# A nanobody against a Hymenobacter DUF488 protein

The target was a DUF488 domain-containing protein from Hymenobacter, and the sequence used may represent a single domain of it.

Target sequence: MKSASTASIFSCGYQLRTLPSFIEHLKQANVKVVLDVRETPWSYRPGFSAKPLREGLAAEGIGYEHARYAGNPKTIRKQADSHQHCLELYADHLEQYPDIVTQFDQWIQPHLAQQTNVCLLCYERHPADCHRAYLLYRWQTITGHDVSIIHLDPEGAPRFTSQDLTAVQALVCA

The binder was a nanobody (VHH) of 113 residues. Numbering runs sequentially along each chain and follows no antibody scheme.

Starting nanobody: EVQLVESGGGVVQPGGSLRLSCVASRIDVSRSSMAWYRQTPGNQRDWLATITPKGSLIYADSVKGRFTVSRDNAKNTVYLQMNSLRPEDTALYYCRDLKNKYWGQGTLVTVSS

In silico complex, binder last:
């Protein structure tokens, strides 16, 4: 794809998907690199632990990178009694550790500079059920980057809409 | 209409310091995320630092430890203190209101011997 515009940042959860199905959606979005934002990149689902995931993606020409600091800490996830409560605790975490956004910006910048489509990966299908959407919107709000953020939905329409993300965006602006 | 006016740029030797100011009108800098950027010829503007309404300070890795963003609400002014300046810091520096997406005019910083 030879676009005159900047590259897009995608996000996608692997819940309810096989690795081949997940990779097919990445290919349809022209994703070239998966950015794994799980604190621990391990999964019961075949193919989604770091090593087999890297190998499966590489077989299809897709890069794989992982950053533990970009994850939602296990301590936060164990405290939460709902997805919304978990997001609120994650929001507090990013306030307490502002260097996470600094490190995330450093991680994203080479990809934006090369106009490479990247996709953040975590488990949950709905981006509001996972920290990934909050991390992206917080990063965008802090840095002012005008990059397009697209949340892929392998179950429904090809992507989630802004209406699906209203609660996340409200939390970022609070 | 909103105006952001940067000042304090100039010529400085490597290792030196400068403080940039961004005076805002018709917005309240305490109610918006305010950010500093810089731009070299032929390149896009690079984000450097942000101060949020809650007072959180976030820095790009390239300037962390050398630059400090701050705010004086009484003067409706945002500052960028730049220490340990290097020749690669030579750029046009911009202030931005991230909520309302306004840019300042820029102030030039030249770091050279």
């Amino acid at each position: 794809m030879k676009s005159a515009s900047t590259a897009s940042i995608f996000s996608c959860g692997y819940q309810l998907r096989t690795l081949p199905s997940f990779i097919e959606h990445l290919k349809q979005a022209n994703v070239k690199v998966v950015l794994d934002v799980r604190e621990t990149p391990w999964s019961y689902r075949p193919g989604f632990s770091a090593k087999p995931l890297r190998e499966g993606l590489a077989a299809e020409g897709i890069g794989y990178e992982h950053a533990r600091y970009a994850g939602n800490p296990k301590t936060i996830r164990k405290q939460a009694d709902s997805h919304q409560h978990c997001l609120e605790l994650y929001a507090d975490h990013l306030e307490q550790y502002p260097d996470i956004v600094t490190q995330f910006d450093q991680w994203i910048q080479p990809h934006l500079a090369q106009q490479t489509n990247v996709c953040l990966l975590c488990y949950e299908r709905h981006p509001a059920d996972c920290h990934r959407a909050y991390l992206l919107y917080r990063w965008q709000t802090i840095t002012g980057h005008d990059v397009s953020i697209i949340h892929l939905d392998p179950e429904g329409a090809p992507r989630f809409t802004s209406q699906d993300l209203t609660a996340v965006q409200a939390l970022v602006c609070a | 209409e909103v105006q952001l006016v940067e000042s304090g740029g100039g010529v400085v030797q490597p290792g030196g310091s400068l403080r940039l100011s961004c005076v805002a009108s018709r917005i309240d800098v305490s109610r918006s995320s305010m950010a500093w950027y810089r731009q070299t010829p032929g390149n896009q503007r690079d984000w450097l630092a942000t101060i949020t309404p809650k007072g959180s300070l976030i820095y790009a890795d390239s300037v962390k430890g050398r630059f400090t963003v701050s705010r004086d609400n009484a003067k409706n002014t945002v500052y960028l203190q730049m220490n340990s300046l290097r020749p690669e810091d030579t750029a046009l520096y911009y202030c931005r209101d991230l909520k309302n997406k306004y840019w300042g005019q820029g102030t030039l910083v030249t770091v050279s011997s």

The site was mostly helical. One stretch of the target, from Glu95 to Gln106, mixed acidic and polar side chains with the nonpolar Pro98 and Val101. Another ran from Arg138 through Thr141, Ile142 and Thr143 into a loop at Gly144. Every structure and every statement about binding here comes from computation, and none was measured.

In the starting model, the nanobody's Tyr37, Trp47, Thr50 and Arg96 made hydrogen bonds to the target backbone from Ile142 to Gly144. Its CDR2 and nearby framework lay along the other stretch. A script chose the swaps, and each mutant was built on and compared with the working design, the best so far.

## 1. Leu98Tyr

Swapping Leu98 in CDR3 for tyrosine gave a large predicted loss. The leucine had only brushed the target's Thr141, Ile142 and Gly144, and the mutant could not be placed on the target with confidence. A longer, rigid aromatic side chain may have found no room beside the helix end, although such light contacts did not establish the cause. Leucine stayed.

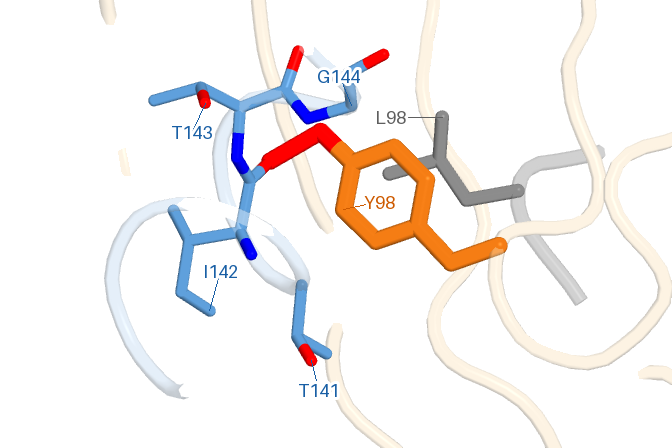
Leu98Tyr beside target residues Thr141 to Gly144, with the old side chain gray, the new one orange and the target's residues blue. The close-ups each come from a single predicted structure, whose polar contacts are dashed; the description keeps to bonds found in a majority of the models.

## 2. Lys54Phe

With Lys54Phe in CDR2, predicted binding was greatly reduced. Lys54 had barely reached the target's Ala174, and no reliable complex emerged for the mutant. The swap replaced a flexible, charged side chain with an exposed hydrophobic ring, but the faint original contact did not explain so large an effect. It was not kept.

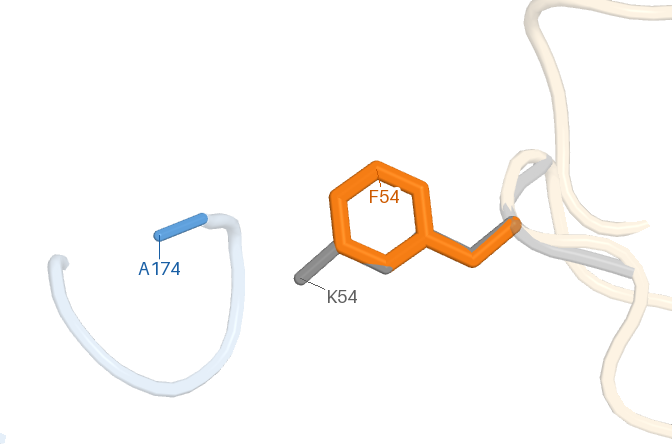
Lys54Phe near the target's Ala174, with the mutant laid onto the earlier design's pose.

## 3. Ile58Tyr

The CDR2 mutant Ile58Tyr was predicted to bind more tightly. Isoleucine had rested against the target's Val101 and Ile142. Tyrosine kept those partners, extended the packing to Pro98 and Thr102, and formed a hydrogen bond to Arg138, while the backbone of the nanobody's Tyr59 lost its hydrogen bond to Thr102.

A ring tipped with a hydroxyl plausibly suited this spot because it could cover the nonpolar patch between the helices and also meet a polar group at the rim. The mutant became the working design.

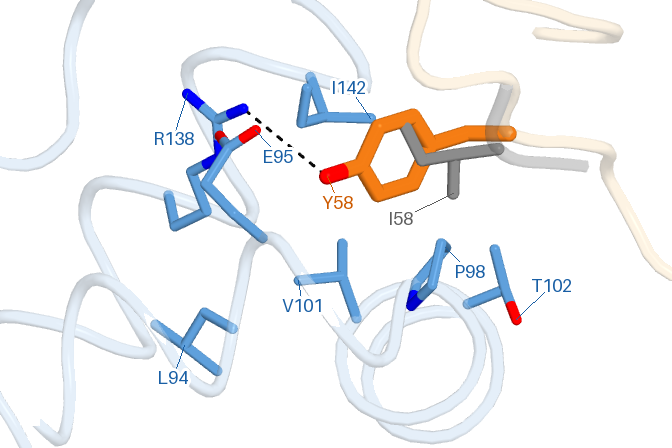
Ile58Tyr among the target's Glu95, Pro98, Val101, Thr102, Arg138 and Ile142.

## 4. Leu98Tyr with Tyr58 in place

On the new working design, Leu98Tyr was predicted to be very harmful. The nanobody's Leu98 now packed against the target's Ile142, and tyrosine left the binding arrangement uncertain. The same result on both backgrounds suggested that the difficulty lay with the ring at this position, which perhaps could not fit where the smaller leucine did. Leu98 was retained.

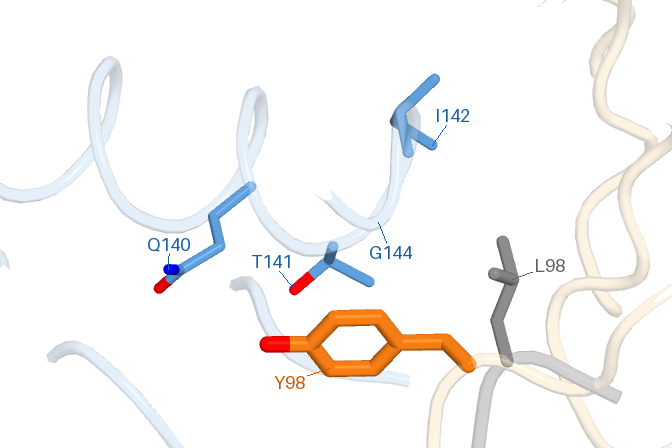
Leu98Tyr next to the target's Gln140, Thr141, Ile142 and Gly144.

## 5. Thr50Leu and Ser56Leu

Predicted affinity was far lower when Thr50Leu and Ser56Leu were made together in CDR2. Thr50 had packed against the target's Ile142 and hydrogen-bonded to its backbone, while Ser56 had hydrogen-bonded to Glu95. The double mutant yielded no trustworthy model of the complex.

Leucine is bulkier than either residue and has no hydroxyl, so lost hydrogen bonds and crowding were both possible causes. The blame could not be divided between the swaps, and neither was carried forward.

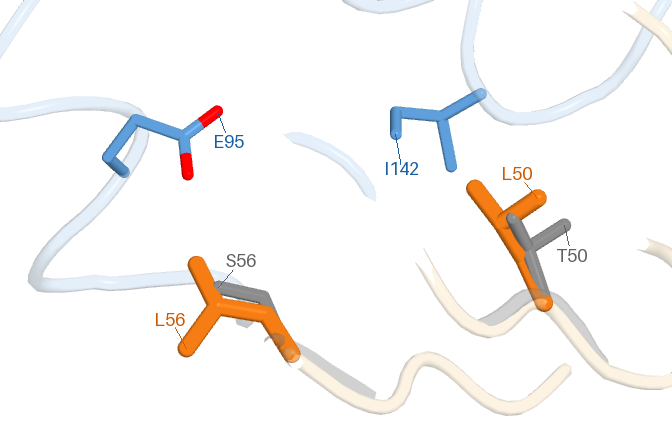
Thr50Leu and Ser56Leu with the target's Glu95 and Ile142, the mutant being laid onto the earlier design's pose.

## 6. Thr50Trp

Thr50Trp alone brought a large predicted loss. Threonine had held the target's Ile142 through both packing and a hydrogen bond to its backbone, whereas the tryptophan mutant found no convincing position. A short side chain bonded to the target's main chain implies a close approach, which probably left too little space for an indole ring. The working design kept Thr50.

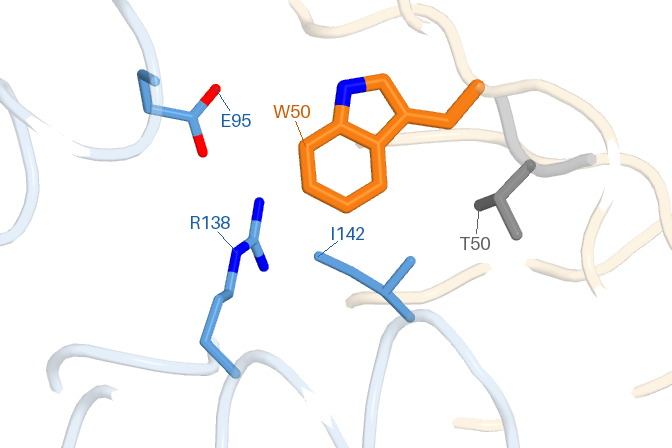
Thr50Trp with the target's Glu95, Arg138 and Ile142.

## 7. Ser33Asp

Ser33Asp, in CDR1, was predicted to be helpful. The serine had grazed the target's Ala174, and the aspartate touched Thr141 just as lightly. Elsewhere, the backbone of the nanobody's Tyr59 regained its hydrogen bond to Thr102, and Thr50 stopped packing against Ile142 while still bonding to its backbone.

The aspartate's own contacts did not account for the gain. It may have shifted the seating of the nanobody, or its negative charge may have been favorable in the vicinity of the target's Arg138. Asp33 joined Tyr58 in the working design.

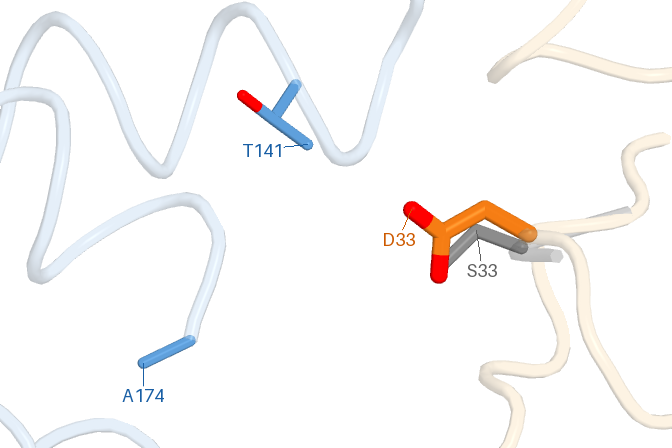
Ser33Asp with the target's Thr141 and Ala174.

## 8. Arg96Ser

The CDR3 mutant Arg96Ser was predicted to bind more weakly. Arginine had reached the backbone of the target's Gly144, while serine made no lasting contact. The rest of the interface adjusted: the nanobody's Asp33 formed a salt bridge with Arg138, Thr50 packed against Ile142 again, and Thr52 gained a hydrogen bond to Glu95. Tyr58, which was bonded to Glu95 in the working design at this stage, lost that link.

The new contacts did not make up the difference. Backbone carbonyls exposed at the end of a helix are good partners for a long, positively charged donor, and serine was presumably too short to reach. Arg96 remained.

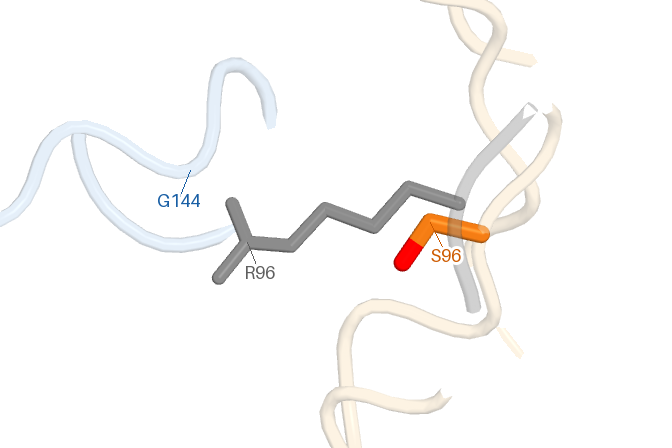
Arg96Ser near the target's Gly144.

## 9. Thr50Trp with Asp33 in place

When Thr50Trp was made on the design carrying Asp33, predicted binding was sharply reduced. Here the threonine's only contact had been its hydrogen bond to the backbone of the target's Ile142, yet tryptophan still gave no dependable complex. This suggested that the hydroxyl or the small size of threonine mattered more than its packing. The swap was discarded.

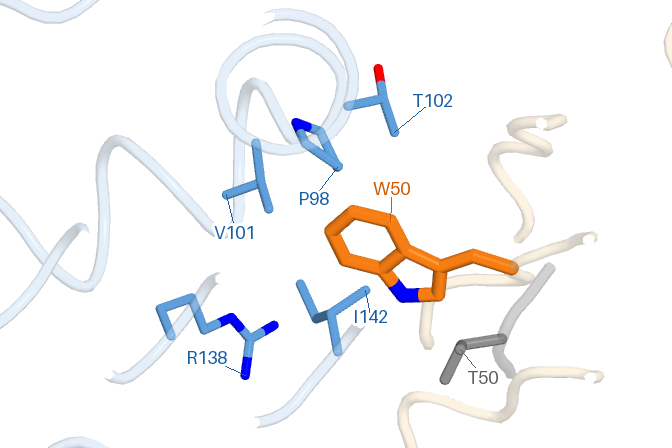
Thr50Trp with the target's Pro98, Val101, Thr102, Arg138 and Ile142.

## 10. Tyr58Glu

Predicted affinity was much lower for Tyr58Glu. The tyrosine had covered the target's Pro98, Val101 and Ile142 and hydrogen-bonded to Glu95, and the mutant could not be confidently positioned. Glutamate would have offered little cover for that nonpolar patch and brought a like charge toward Glu95, and either could have contributed. Tyr58 was kept.

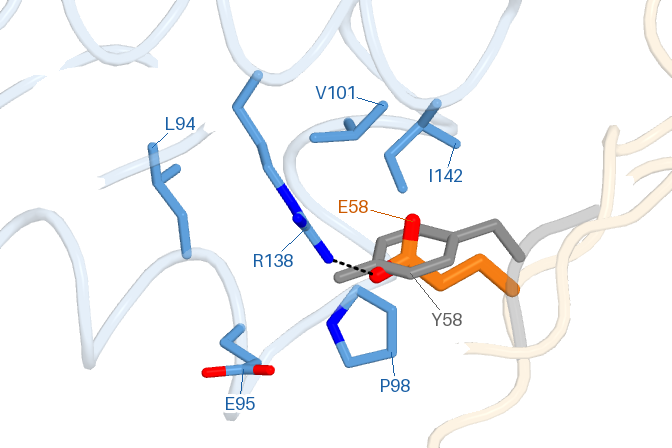
Tyr58Glu among the target's Glu95, Pro98, Val101, Arg138 and Ile142.

## 11. Tyr58Lys

Tyr58Lys was predicted to be strongly harmful. In place of the tyrosine's packing and its bond to the target's Glu95, there was no well-defined binding arrangement. Lysine could in principle have paired with Glu95, though the positive Arg138 was also close.

Since both charges fared badly, isoleucine was tolerated and tyrosine did best, the position appeared to need chiefly a broad, uncharged surface against Pro98, Val101 and Ile142. The working design did not change.

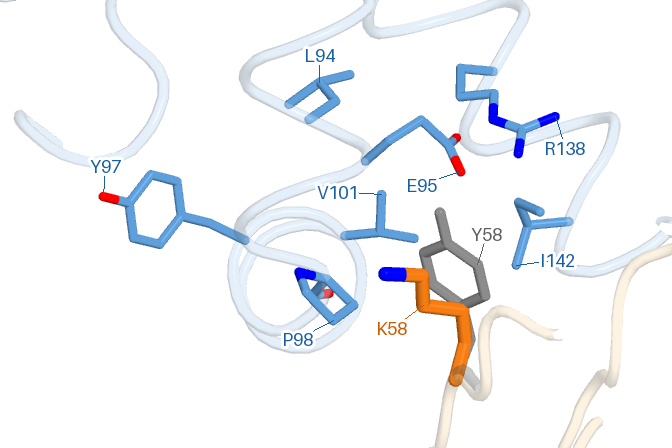
Tyr58Lys, laid onto the earlier design's pose, with the target's Glu95, Pro98, Val101, Arg138 and Ile142.

## 12. Thr52Ile and Ser56Thr

Together, the CDR2 swaps Thr52Ile and Ser56Thr produced a predicted gain. Ile52, like the threonine before it, only skimmed the target's Arg138 and Ile142. Position 56 changed partners, as the serine's hydrogen bond to Glu95 gave way to threonine packing against Pro98. The nanobody's Tyr58 also released Glu95, which now formed a salt bridge with Lys54.

The extra methyl group of threonine may have suited the proline ring, and a charged partner may have served Glu95 better than hydroxyls had. Neither swap was tested alone, so the credit belonged to the pair, and both entered the working design.

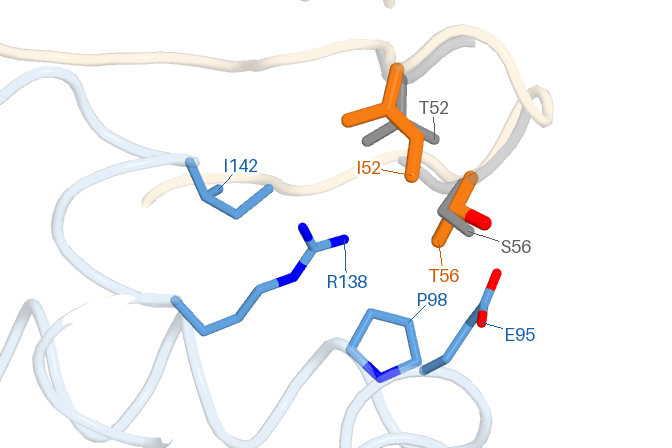
Thr52Ile and Ser56Thr with the target's Glu95, Pro98, Arg138 and Ile142.

## 13. Lys54Ala

Lys54Ala reduced predicted binding. The lysine's salt bridge with the target's Glu95 disappeared, and alanine made no stable contact of its own. Because alanine adds no bulk, the result suggested that the long, charged side chain had been contributing in this design. Lysine was retained.

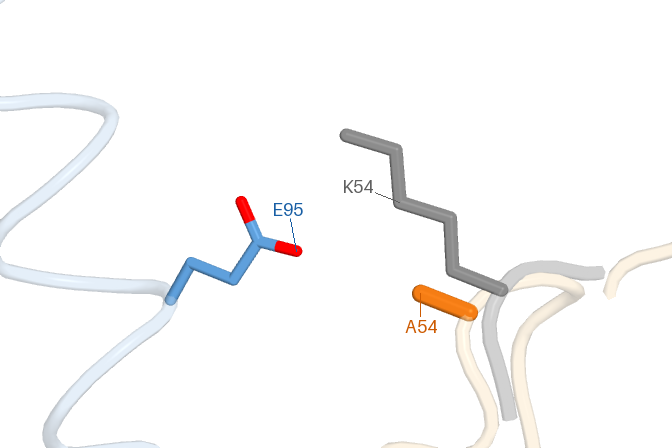
Lys54Ala near the target's Glu95.

## 14. Thr50Leu and Arg96Lys

Combining Thr50Leu in CDR2 with Arg96Lys in CDR3 led to a large predicted loss. The original residues had hydrogen-bonded to the target's backbone at Ile142 and Gly144, respectively, and the mutant gave no credible complex.

Leucine could not supply the threonine's bond, and lysine kept the charge of arginine without its broad guanidinium group. Every mutant lacking Thr50 had fared very poorly, which cast suspicion on the leucine, but neither swap was isolated. Both were dropped.

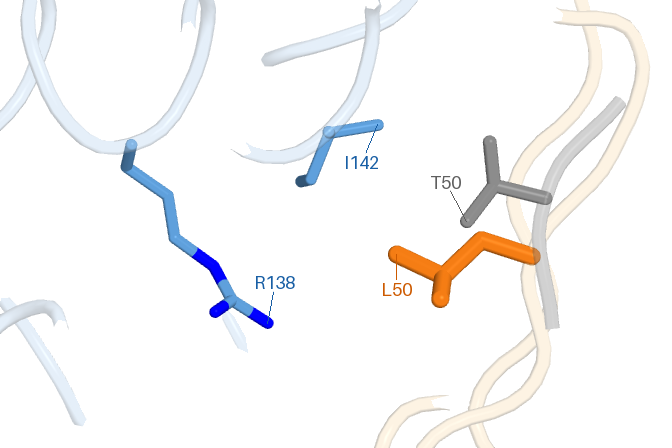
Thr50Leu with the target's Arg138 and Ile142.

## 15. Lys54Arg

With Lys54Arg, predicted binding was essentially unchanged. Arginine preserved the salt bridge with the target's Glu95 and also packed against that residue, to no clear benefit. Set beside the results for alanine and phenylalanine, this suggested that a long, positive side chain mattered more than its exact shape. The working design kept Lys54.

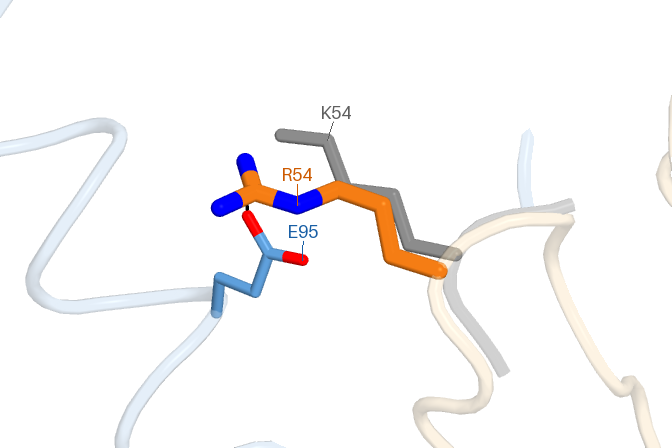
Lys54Arg beside the target's Glu95.

## The resulting design

The best design was mutant 12, which carried Ser33Asp, Thr52Ile, Ser56Thr and Ile58Tyr. It was predicted to bind much more tightly than the starting nanobody, and its interface was modelled with confidence.

Final nanobody: EVQLVESGGGVVQPGGSLRLSCVASRIDVSRSDMAWYRQTPGNQRDWLATIIPKGTLYYADSVKGRFTVSRDNAKNTVYLQMNSLRPEDTALYYCRDLKNKYWGQGTLVTVSS

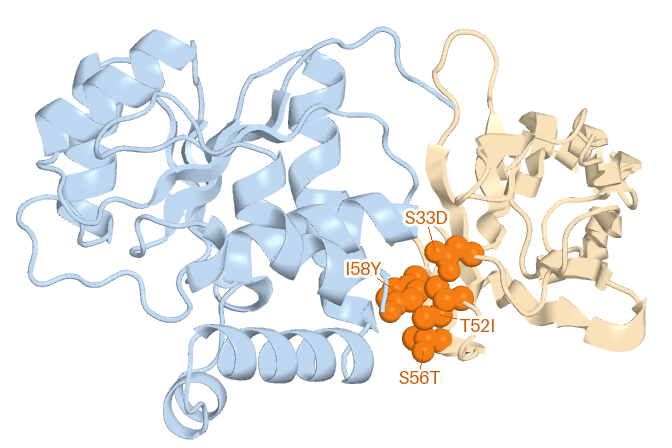
The whole final complex, with the target pale blue, the binder pale orange and the side chains that differ from the start as orange spheres.

## What the target wanted from a binder

On the nonpolar patch formed by the target's Pro98, Val101 and Ile142, the predictions favored tyrosine at binder position 58, which also hydrogen-bonded to Arg138 in the final model. At the rim, they favored lysine or arginine at position 54, opposite Glu95. The pairing of Ile52 with Thr56 was favored as a unit, with the threonine against Pro98, and Asp33 was favored for less clear reasons.

At the helix end, they favored hydrogen-bond donors that could reach the target's backbone: the small Thr50 for Ile142 and the long Arg96 for Gly144. The binder's Tyr37 bonded to the backbone of Thr143, and Trp47 packed against Asp105 and Thr143. Along the other helix, the Tyr59 backbone met Thr102, Asp61 met Gln106, and Lys64 paired with Asp99. These framework residues and Tyr59 were never varied, so their importance remained untested.

The predictions disfavored bulk at binder position 50, tyrosine at 98, a charge of either sign at 58, alanine or phenylalanine at 54, and shortening Arg96 to serine.